# Interface edits in a minibinder against the putative acetyltransferase YvoF

Target, YvoF: MRRVERHRTEPINSLWFWYKTVNPLRAVFNFIVIYTARFVPFLPLKNSMYRLTGMKVGKNVSIGLMAMFDIFFPELIEIGDNTIIGYNSTILAHEYMVKEWGKGKVVIGKDVTIGTNVTILPGVIIGNGSTVSACSLVNRDVPDYAFVGGIPIKPLK

Starting binder, 64 residues: RYDDAFENGNGTEESVRAFFRRHSRLSRADLEAYFDSPAGFREFARLYGADEEDFRFMREAYLQ

Predicted starting complex, target first:
Amino acid sequence: MRRVERHRTEPINSLWFWYKTVNPLRAVFNFIVIYTARFVPFLPLKNSMYRLTGMKVGKNVSIGLMAMFDIFFPELIEIGDNTIIGYNSTILAHEYMVKEWGKGKVVIGKDVTIGTNVTILPGVIIGNGSTVSACSLVNRDVPDYAFVGGIPIKPLK
Amino acid sequence: RYDDAFENGNGTEESVRAFFRRHSRLSRADLEAYFDSPAGFREFARLYGADEEDFRFMREAYLQ
Repeated sequence: MRRVERHRTEPINSLWFWYKTVNPLRAVFNFIVIYTARFVPFLPLKNSMYRLTGMKVGKNVSIGLMAMFDIFFPELIEIGDNTIIGYNSTILAHEYMVKEWGKGKVVIGKDVTIGTNVTILPGVIIGNGSTVSACSLVNRDVPDYAFVGGIPIKPLK
Repeated sequence: RYDDAFENGNGTEESVRAFFRRHSRLSRADLEAYFDSPAGFREFARLYGADEEDFRFMREAYLQ
């Protein structure tokens, strides 16, 4: 089936219009700060840098090197006290598709362990005291004190 | 007519976190009774929509 016929006047995928969904100067600022913070090992400085973008970062949060956060809507990301985010994990608050885009708040509770190389999709709540295993895709809410992992996540024993 | 609770959940951050706290305190027997009941699924569906896969996920997460 040929259901999609493109017209010459129709523009390209939705990401090409990102400057209409967010203030471009703020997005560039967020990118510079968040990208630079990936390489900062001193945790208090790193956390302050993330807060500068509008991210809500609790007390005693430990964010591993190379972690990446949404540059368009960092203010939609909340990380509770004492939470650990492992190396190279990615937390997203937006998504762009060919014909649409969206954004969703991410709430990571207190005392949460996020493993290395975890991807967290927009619009999820990760409950207090939960653990997300390394190399997982979080595509749904994680209840308090649960242990989950996988692509996509499943409860782990 | 289609119930919005079954198509799209009405969960707020506050209501979902309250759900987490309430169910984390239940005994295993009470959790099994909740997640094995149609009434449990209807309550869950008000928060998350009528997704049986999500309901099974929550059941397994609580009964680990």

## The site

The binder covers a surface formed largely by target loops. Binder helix 1 lies across target Val107 and Ile125 and extends to Tyr145, while helix 4 covers target Pro143 and Pro155. Salt bridges join binder Glu13 to target Lys105 and binder Asp54 to target Arg140. All complexes described here are computer models, and the binding outcomes are predicted from them rather than measured.

Each mutant is built on the baseline, the best design so far, and its edits are carried forward only if it improves on that design. Edits always concern the binder, and target residues are labelled as such.

## The patch around target Pro143

The first mutant has leucine in place of Met58, which touches target Asp141 and Pro143, and glycine in place of Ala61, which touches target Pro143 and Pro155. Predicted affinity falls sharply. No reliable pose emerges. Leucine's branching may fit poorly, or glycine may loosen helix 4, but the two effects cannot be separated.

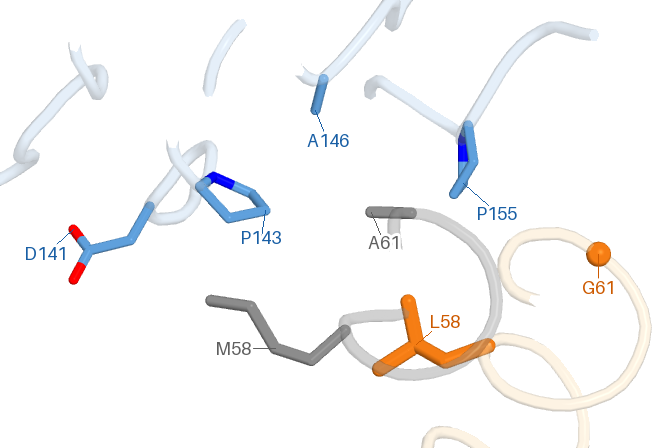
Leu58 and Gly61 overlaid on the baseline pose near target Asp141, Pro143 and Pro155, with old side chains gray, new ones orange and target residues blue. Here and below, any dashes link polar atoms that lie close in one sampled model; the description keeps to bonds found in a majority of the models.

Leucine in place of Phe20 is paired with phenylalanine in place of Gln64. Phe20 spans target Ile125, Gly127 and Asp141 through Asp144, while Gln64 hydrogen-bonds to the backbone of target Phe147 and Leu156. The pair is expected to reduce affinity. Leu20 reaches only target Ile125 and Pro143, and Phe64 lies along target Pro155 through Lys157 without the hydrogen bonds. Either loss could contribute.

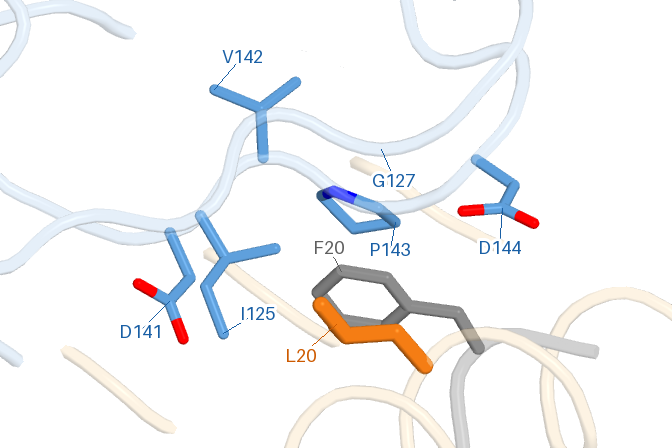
Leucine in place of Phe20, beside target Ile125, Asp141 and Pro143.

Another mutant carries glutamate in place of Arg56, which has no stable target contact, and phenylalanine in place of Tyr62, which rests against target Pro143. Predicted affinity is far lower, and the binder cannot be placed with confidence. The charge reversal might disturb the already acidic helix 4, although neither edit is tested alone.

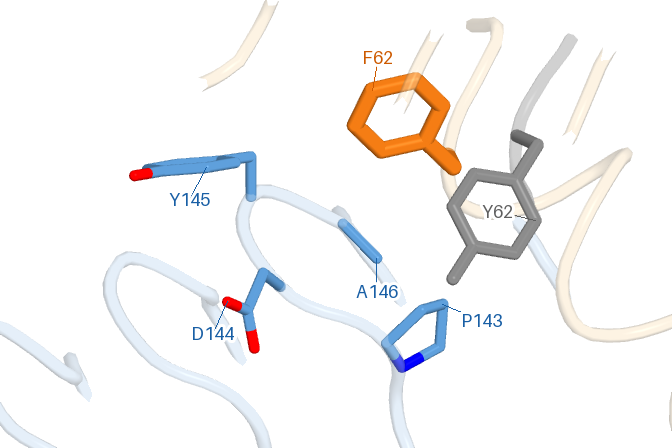
Phenylalanine in place of Tyr62, with target Pro143 through Ala146.

Arginine in place of Phe20 and lysine in place of Met58 alter two side chains that both touch target Asp141 and Pro143. Predicted affinity falls steeply, leaving no dependable pose. Despite the nearby target aspartates, the cost of burying positive charges against a proline probably outweighs any attraction.

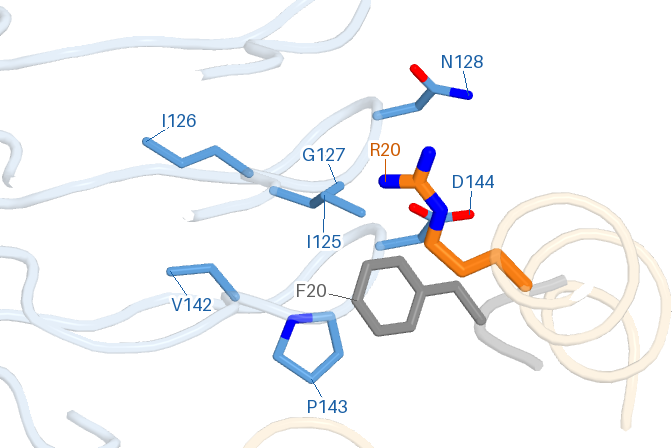
Arginine in place of Phe20, among target Ile125, Pro143 and Asp144.

## The flanks of the patch

Tyr48 hydrogen-bonds to target Asp141, and Gln64 to the backbone of target Phe147 and Leu156. With arginine in place of each, predicted affinity is lower. The pose shifts: Arg48 only grazes target Met1, and Arg64 bonds to the backbone of target Pro155 instead. The longer side chains appear unable to reproduce the original hydrogen-bond geometry.

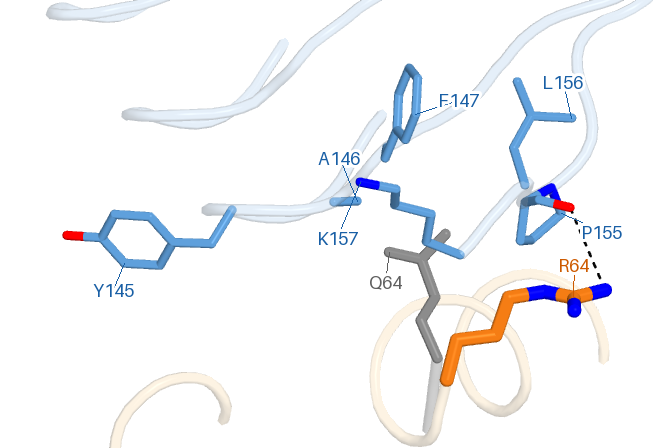
Arginine in place of Gln64, near target Phe147, Pro155 and Leu156.

Aspartate in place of Glu13 comes with leucine in place of Glu53. Glu13 pairs with target Lys105, touches target Val107 and Ile125, and sits near the like charge of target Glu78; Glu53 just brushes target Arg140. Predicted affinity falls. Asp13 keeps the salt bridge but loses the nonpolar contacts, plausibly because it is shorter, while Leu53 stays marginal. Either edit could be responsible.

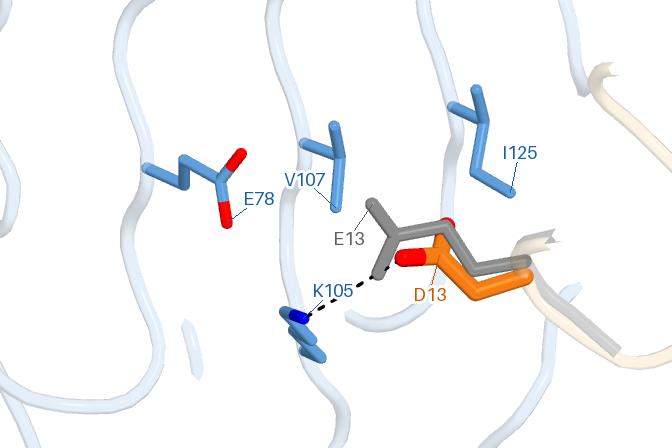
Aspartate in place of Glu13, with target Glu78, Lys105, Val107 and Ile125.

Next come isoleucine in place of Met58, which meets target Asp141 and Pro143, and leucine in place of Glu60, which meets target Pro155. These edits are expected to reduce affinity greatly, and no convincing complex results. Every replacement of Met58 so far has this outcome, suggesting that its flexible, unbranched, nonpolar chain matters, though each comes with a second edit.

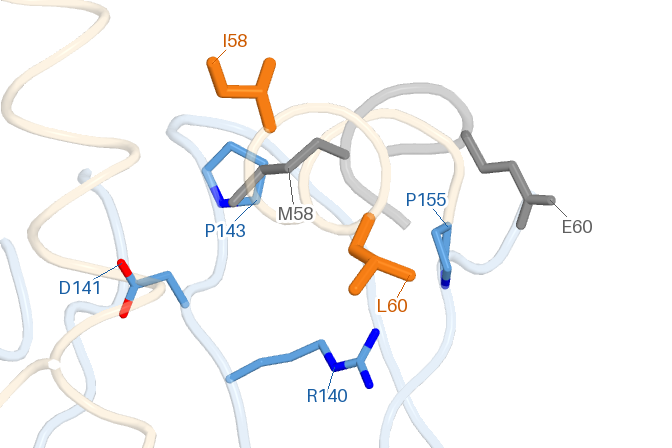
Ile58 and Leu60 overlaid on the baseline pose, near target Asp141, Pro143 and Pro155.

## Helix 1 and target Ile125

Two earlier edits are now combined: aspartate in place of Glu13, which contacts target Lys105, Val107 and Ile125, and leucine in place of Phe20, which reaches from target Ile125 across to Asp144. Predicted affinity is essentially unchanged, and the baseline stands. Asp13 forms a salt bridge with target Arg3, which Val16 now also touches, and Leu20 meets target Ile125 and Asp141. The gains may offset losses such as the contact of Ser24 with target Tyr145. Neither edit is therefore harmful in every context.

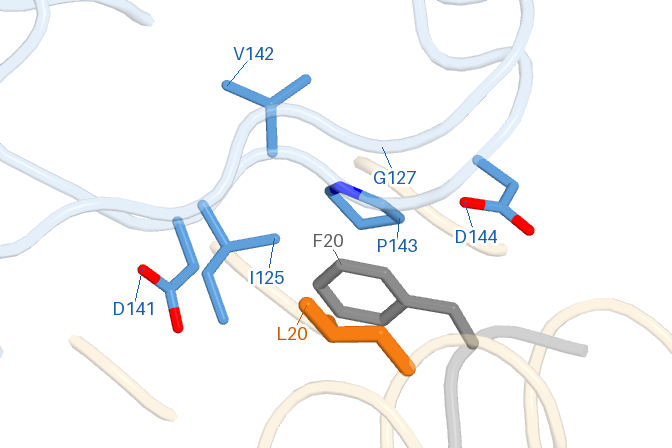
Leucine in place of Phe20, with target Ile125, Gly127 and Asp141 through Asp144.

Tryptophan in place of Val16, which leans on target Ile125, accompanies methionine in place of Arg17, which lightly touches target Val107 and Asn128. Predicted affinity is lower. Both new residues contact target Ile125, and Trp16 adds target Arg3, but Tyr48 loses its hydrogen bond and Phe20 loses target Gly127 and Asp144. The added bulk may displace its neighbours.

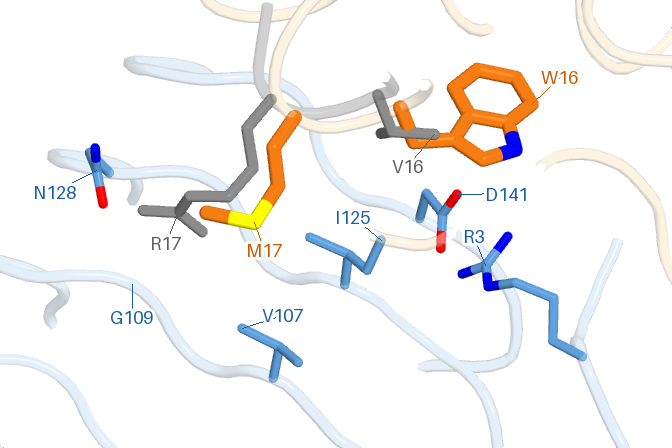
Trp16 and Met17 near target Arg3, Val107, Ile125 and Asn128.

Leucine in place of Val16 and phenylalanine in place of Tyr62 change residues touching target Ile125 and Pro143, respectively. Predicted affinity falls a long way, with no trustworthy pose to inspect. Together with the tryptophan result, this hints that position 16 has little spare room.

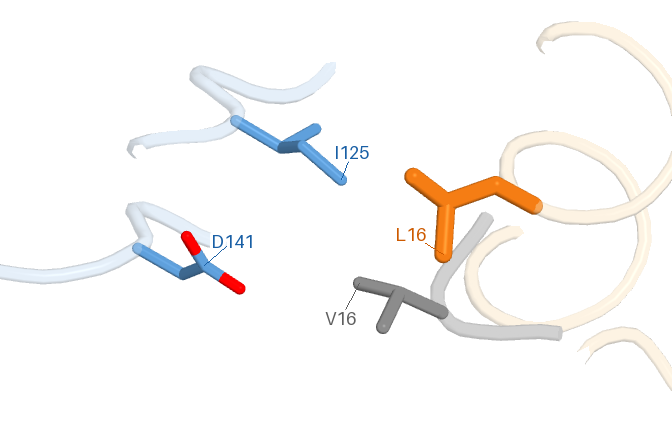
Leucine in place of Val16, overlaid on the baseline pose beside target Ile125 and Asp141.

## The contact helices and the binder's loops

Threonine in place of Glu60 is combined with glycine in place of Ala61. Both original residues touch target Pro155, and Ala61 also touches target Pro143. Predicted affinity is much lower. Thr60 retains its contact, but Gly61 scarcely reaches the prolines, and Gln64 loses its hydrogen bond to target Phe147. The missing methyl group and the weaker helix preference of both new residues are plausible causes.

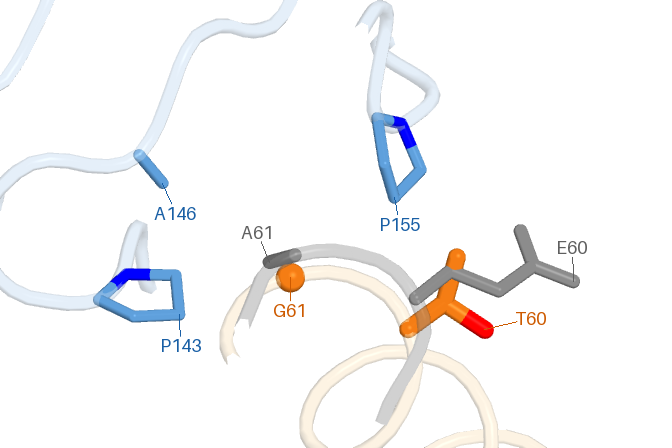
Thr60 and Gly61 with target Pro143, Ala146 and Pro155.

The next mutant has leucine in place of Ala5, a loop residue without lasting target contact, and glutamate in place of Asp54, the partner of target Arg140. Predicted affinity rises, and this mutant becomes the baseline. Glu54 preserves the salt bridge, Leu5 skims target Met1, Arg2 and Val4, and Gln64 gains target Lys157. Glutamate's longer reach may suit the bridge, though the leucine could also contribute.

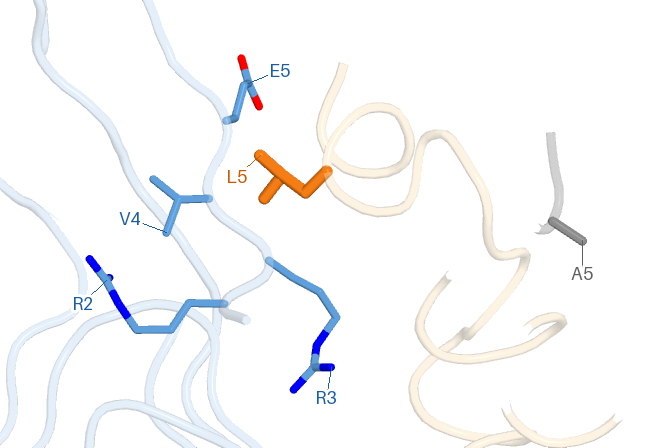
Leucine in place of Ala5 near target Arg2 through Glu5, with the previous binder overlaid on the new pose.

Arginine in place of Glu13, the partner of target Lys105, is tested with leucine in place of Ala61, which sits against target Pro143 and Pro155. The combination is expected to reduce affinity severely, and its pose is uncertain. Arginine may be repelled by the lysine, and leucine may be too large for the space beside the prolines.

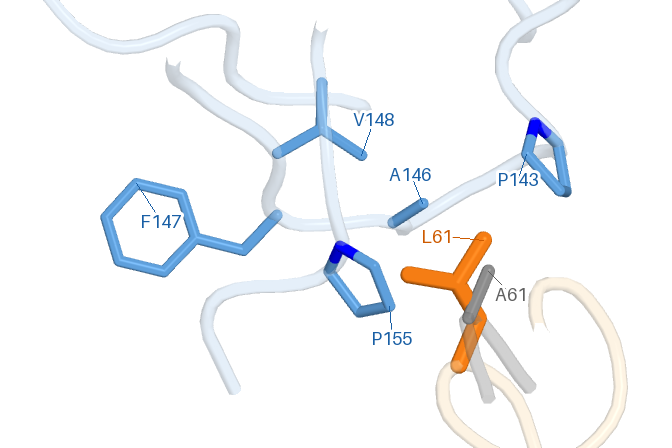
Leucine in place of Ala61, among target Pro143, Ala146, Phe147 and Pro155.

Methionine in place of Phe20 removes the ring lying across target Ile125, Gly127 and Asp141 through Asp144, while isoleucine in place of Asp51 changes a residue in faint contact with target Met1. Predicted affinity falls. Met20 keeps only target Ile125, Asp141 and Pro143, and Ile51 remains peripheral. Reduced coverage may matter, but leucine is tolerated at position 20 in one pairing, so an effect of Ile51 on its loop is also possible.

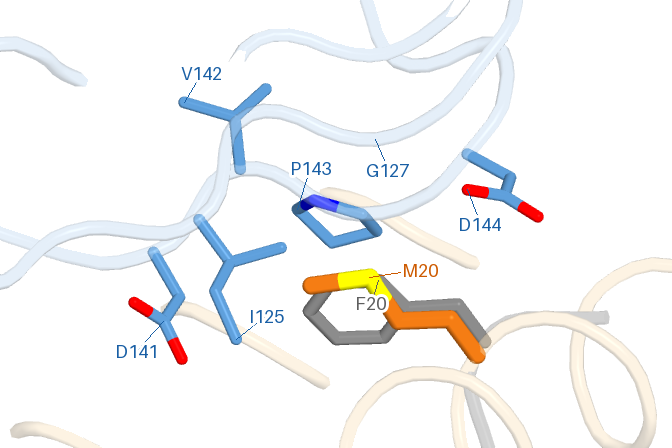
Methionine in place of Phe20, beside target Ile125, Asp141 and Pro143.

Glycine in place of Asp3 and proline in place of Phe6 modify the binder's N-terminal loop. Asp3 makes no consistent contact, whereas Phe6 lies against target Met1 and Arg3 in this baseline. The edits are expected to enhance affinity, and both are kept. Neither new residue steadily engages the target, and Gln64 loses target Lys157, so the contacts do not explain the gain.

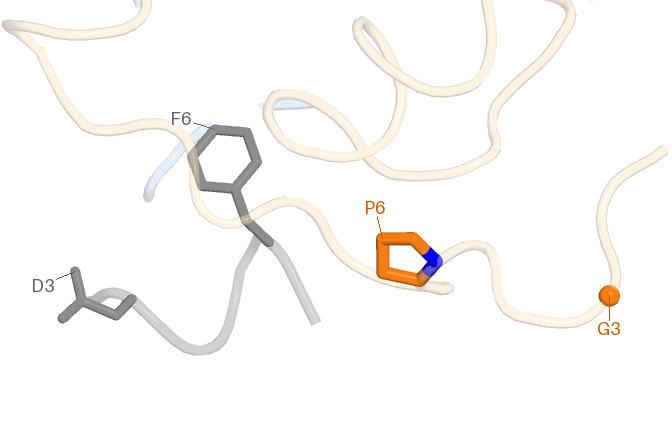
Gly3 and Pro6, with the previous binder overlaid on the new pose and no target residue near enough to draw.

Methionine in place of Leu26, a loop residue with no regular target partner, is paired with phenylalanine in place of Tyr62, which touches target Pro143. Predicted affinity is higher, and both edits enter the baseline. Phe62 stays on the proline, and Met26 makes no steady contact. Gln64 regains target Lys157, but it and Ala61 lose target Pro155, and Phe20 loses target Gly127, leaving no clear explanation. The earlier losses with Phe62 may thus reflect its partner edits, Glu56 and Leu16, although the baseline also differs.

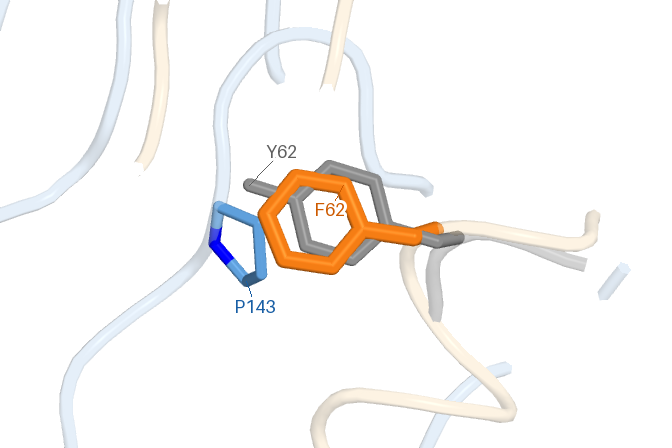
Phenylalanine in place of Tyr62, against target Pro143.

## The whole interface

The best design overall: RYGDLPENGNGTEESVRAFFRRHSRMSRADLEAYFDSPAGFREFARLYGADEEEFRFMREAFLQ

It carries Gly3, Leu5, Pro6, Met26, Glu54 and Phe62, and its predicted affinity is far higher than that of the starting binder. In its confidently modelled interface, Arg17 also forms a salt bridge with target Glu78 and a hydrogen bond with target Asn128.

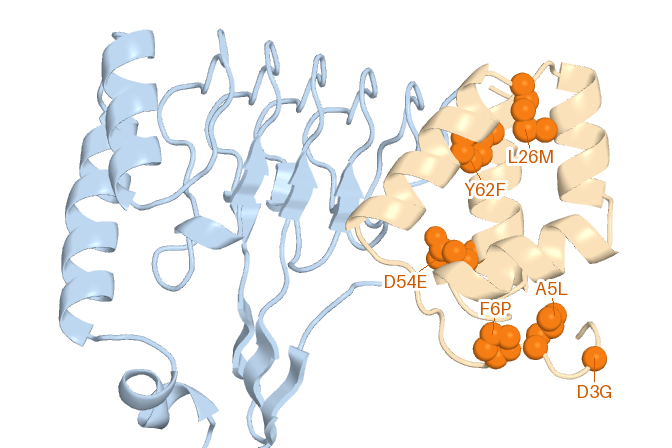
The final complex, with the target pale blue, the binder pale orange and side chains that differ from the start as orange spheres.

Because all edits come in pairs, preferences at single positions remain inferences. The predictions favor a nonpolar centre over target Ile125 and Pro143: compact valine at binder position 16, a broad ring at 20, methionine at 58, alanine at 61 and an aromatic residue at 62. Phe57, never edited, and Glu60 cover target Pro155. Around this centre, they favor acidic residues at 13 and 54 facing target Lys105 and Arg140, with hydrogen bonds from Tyr48 and Gln64.

Every predicted gain includes a loop edit and conserves the chemistry of the main contacts. The predictions disfavor positive charge in the nonpolar centre, arginine at 13, 48 or 64, charge reversal at 56, extra bulk at 16, and either glycine or leucine at 61.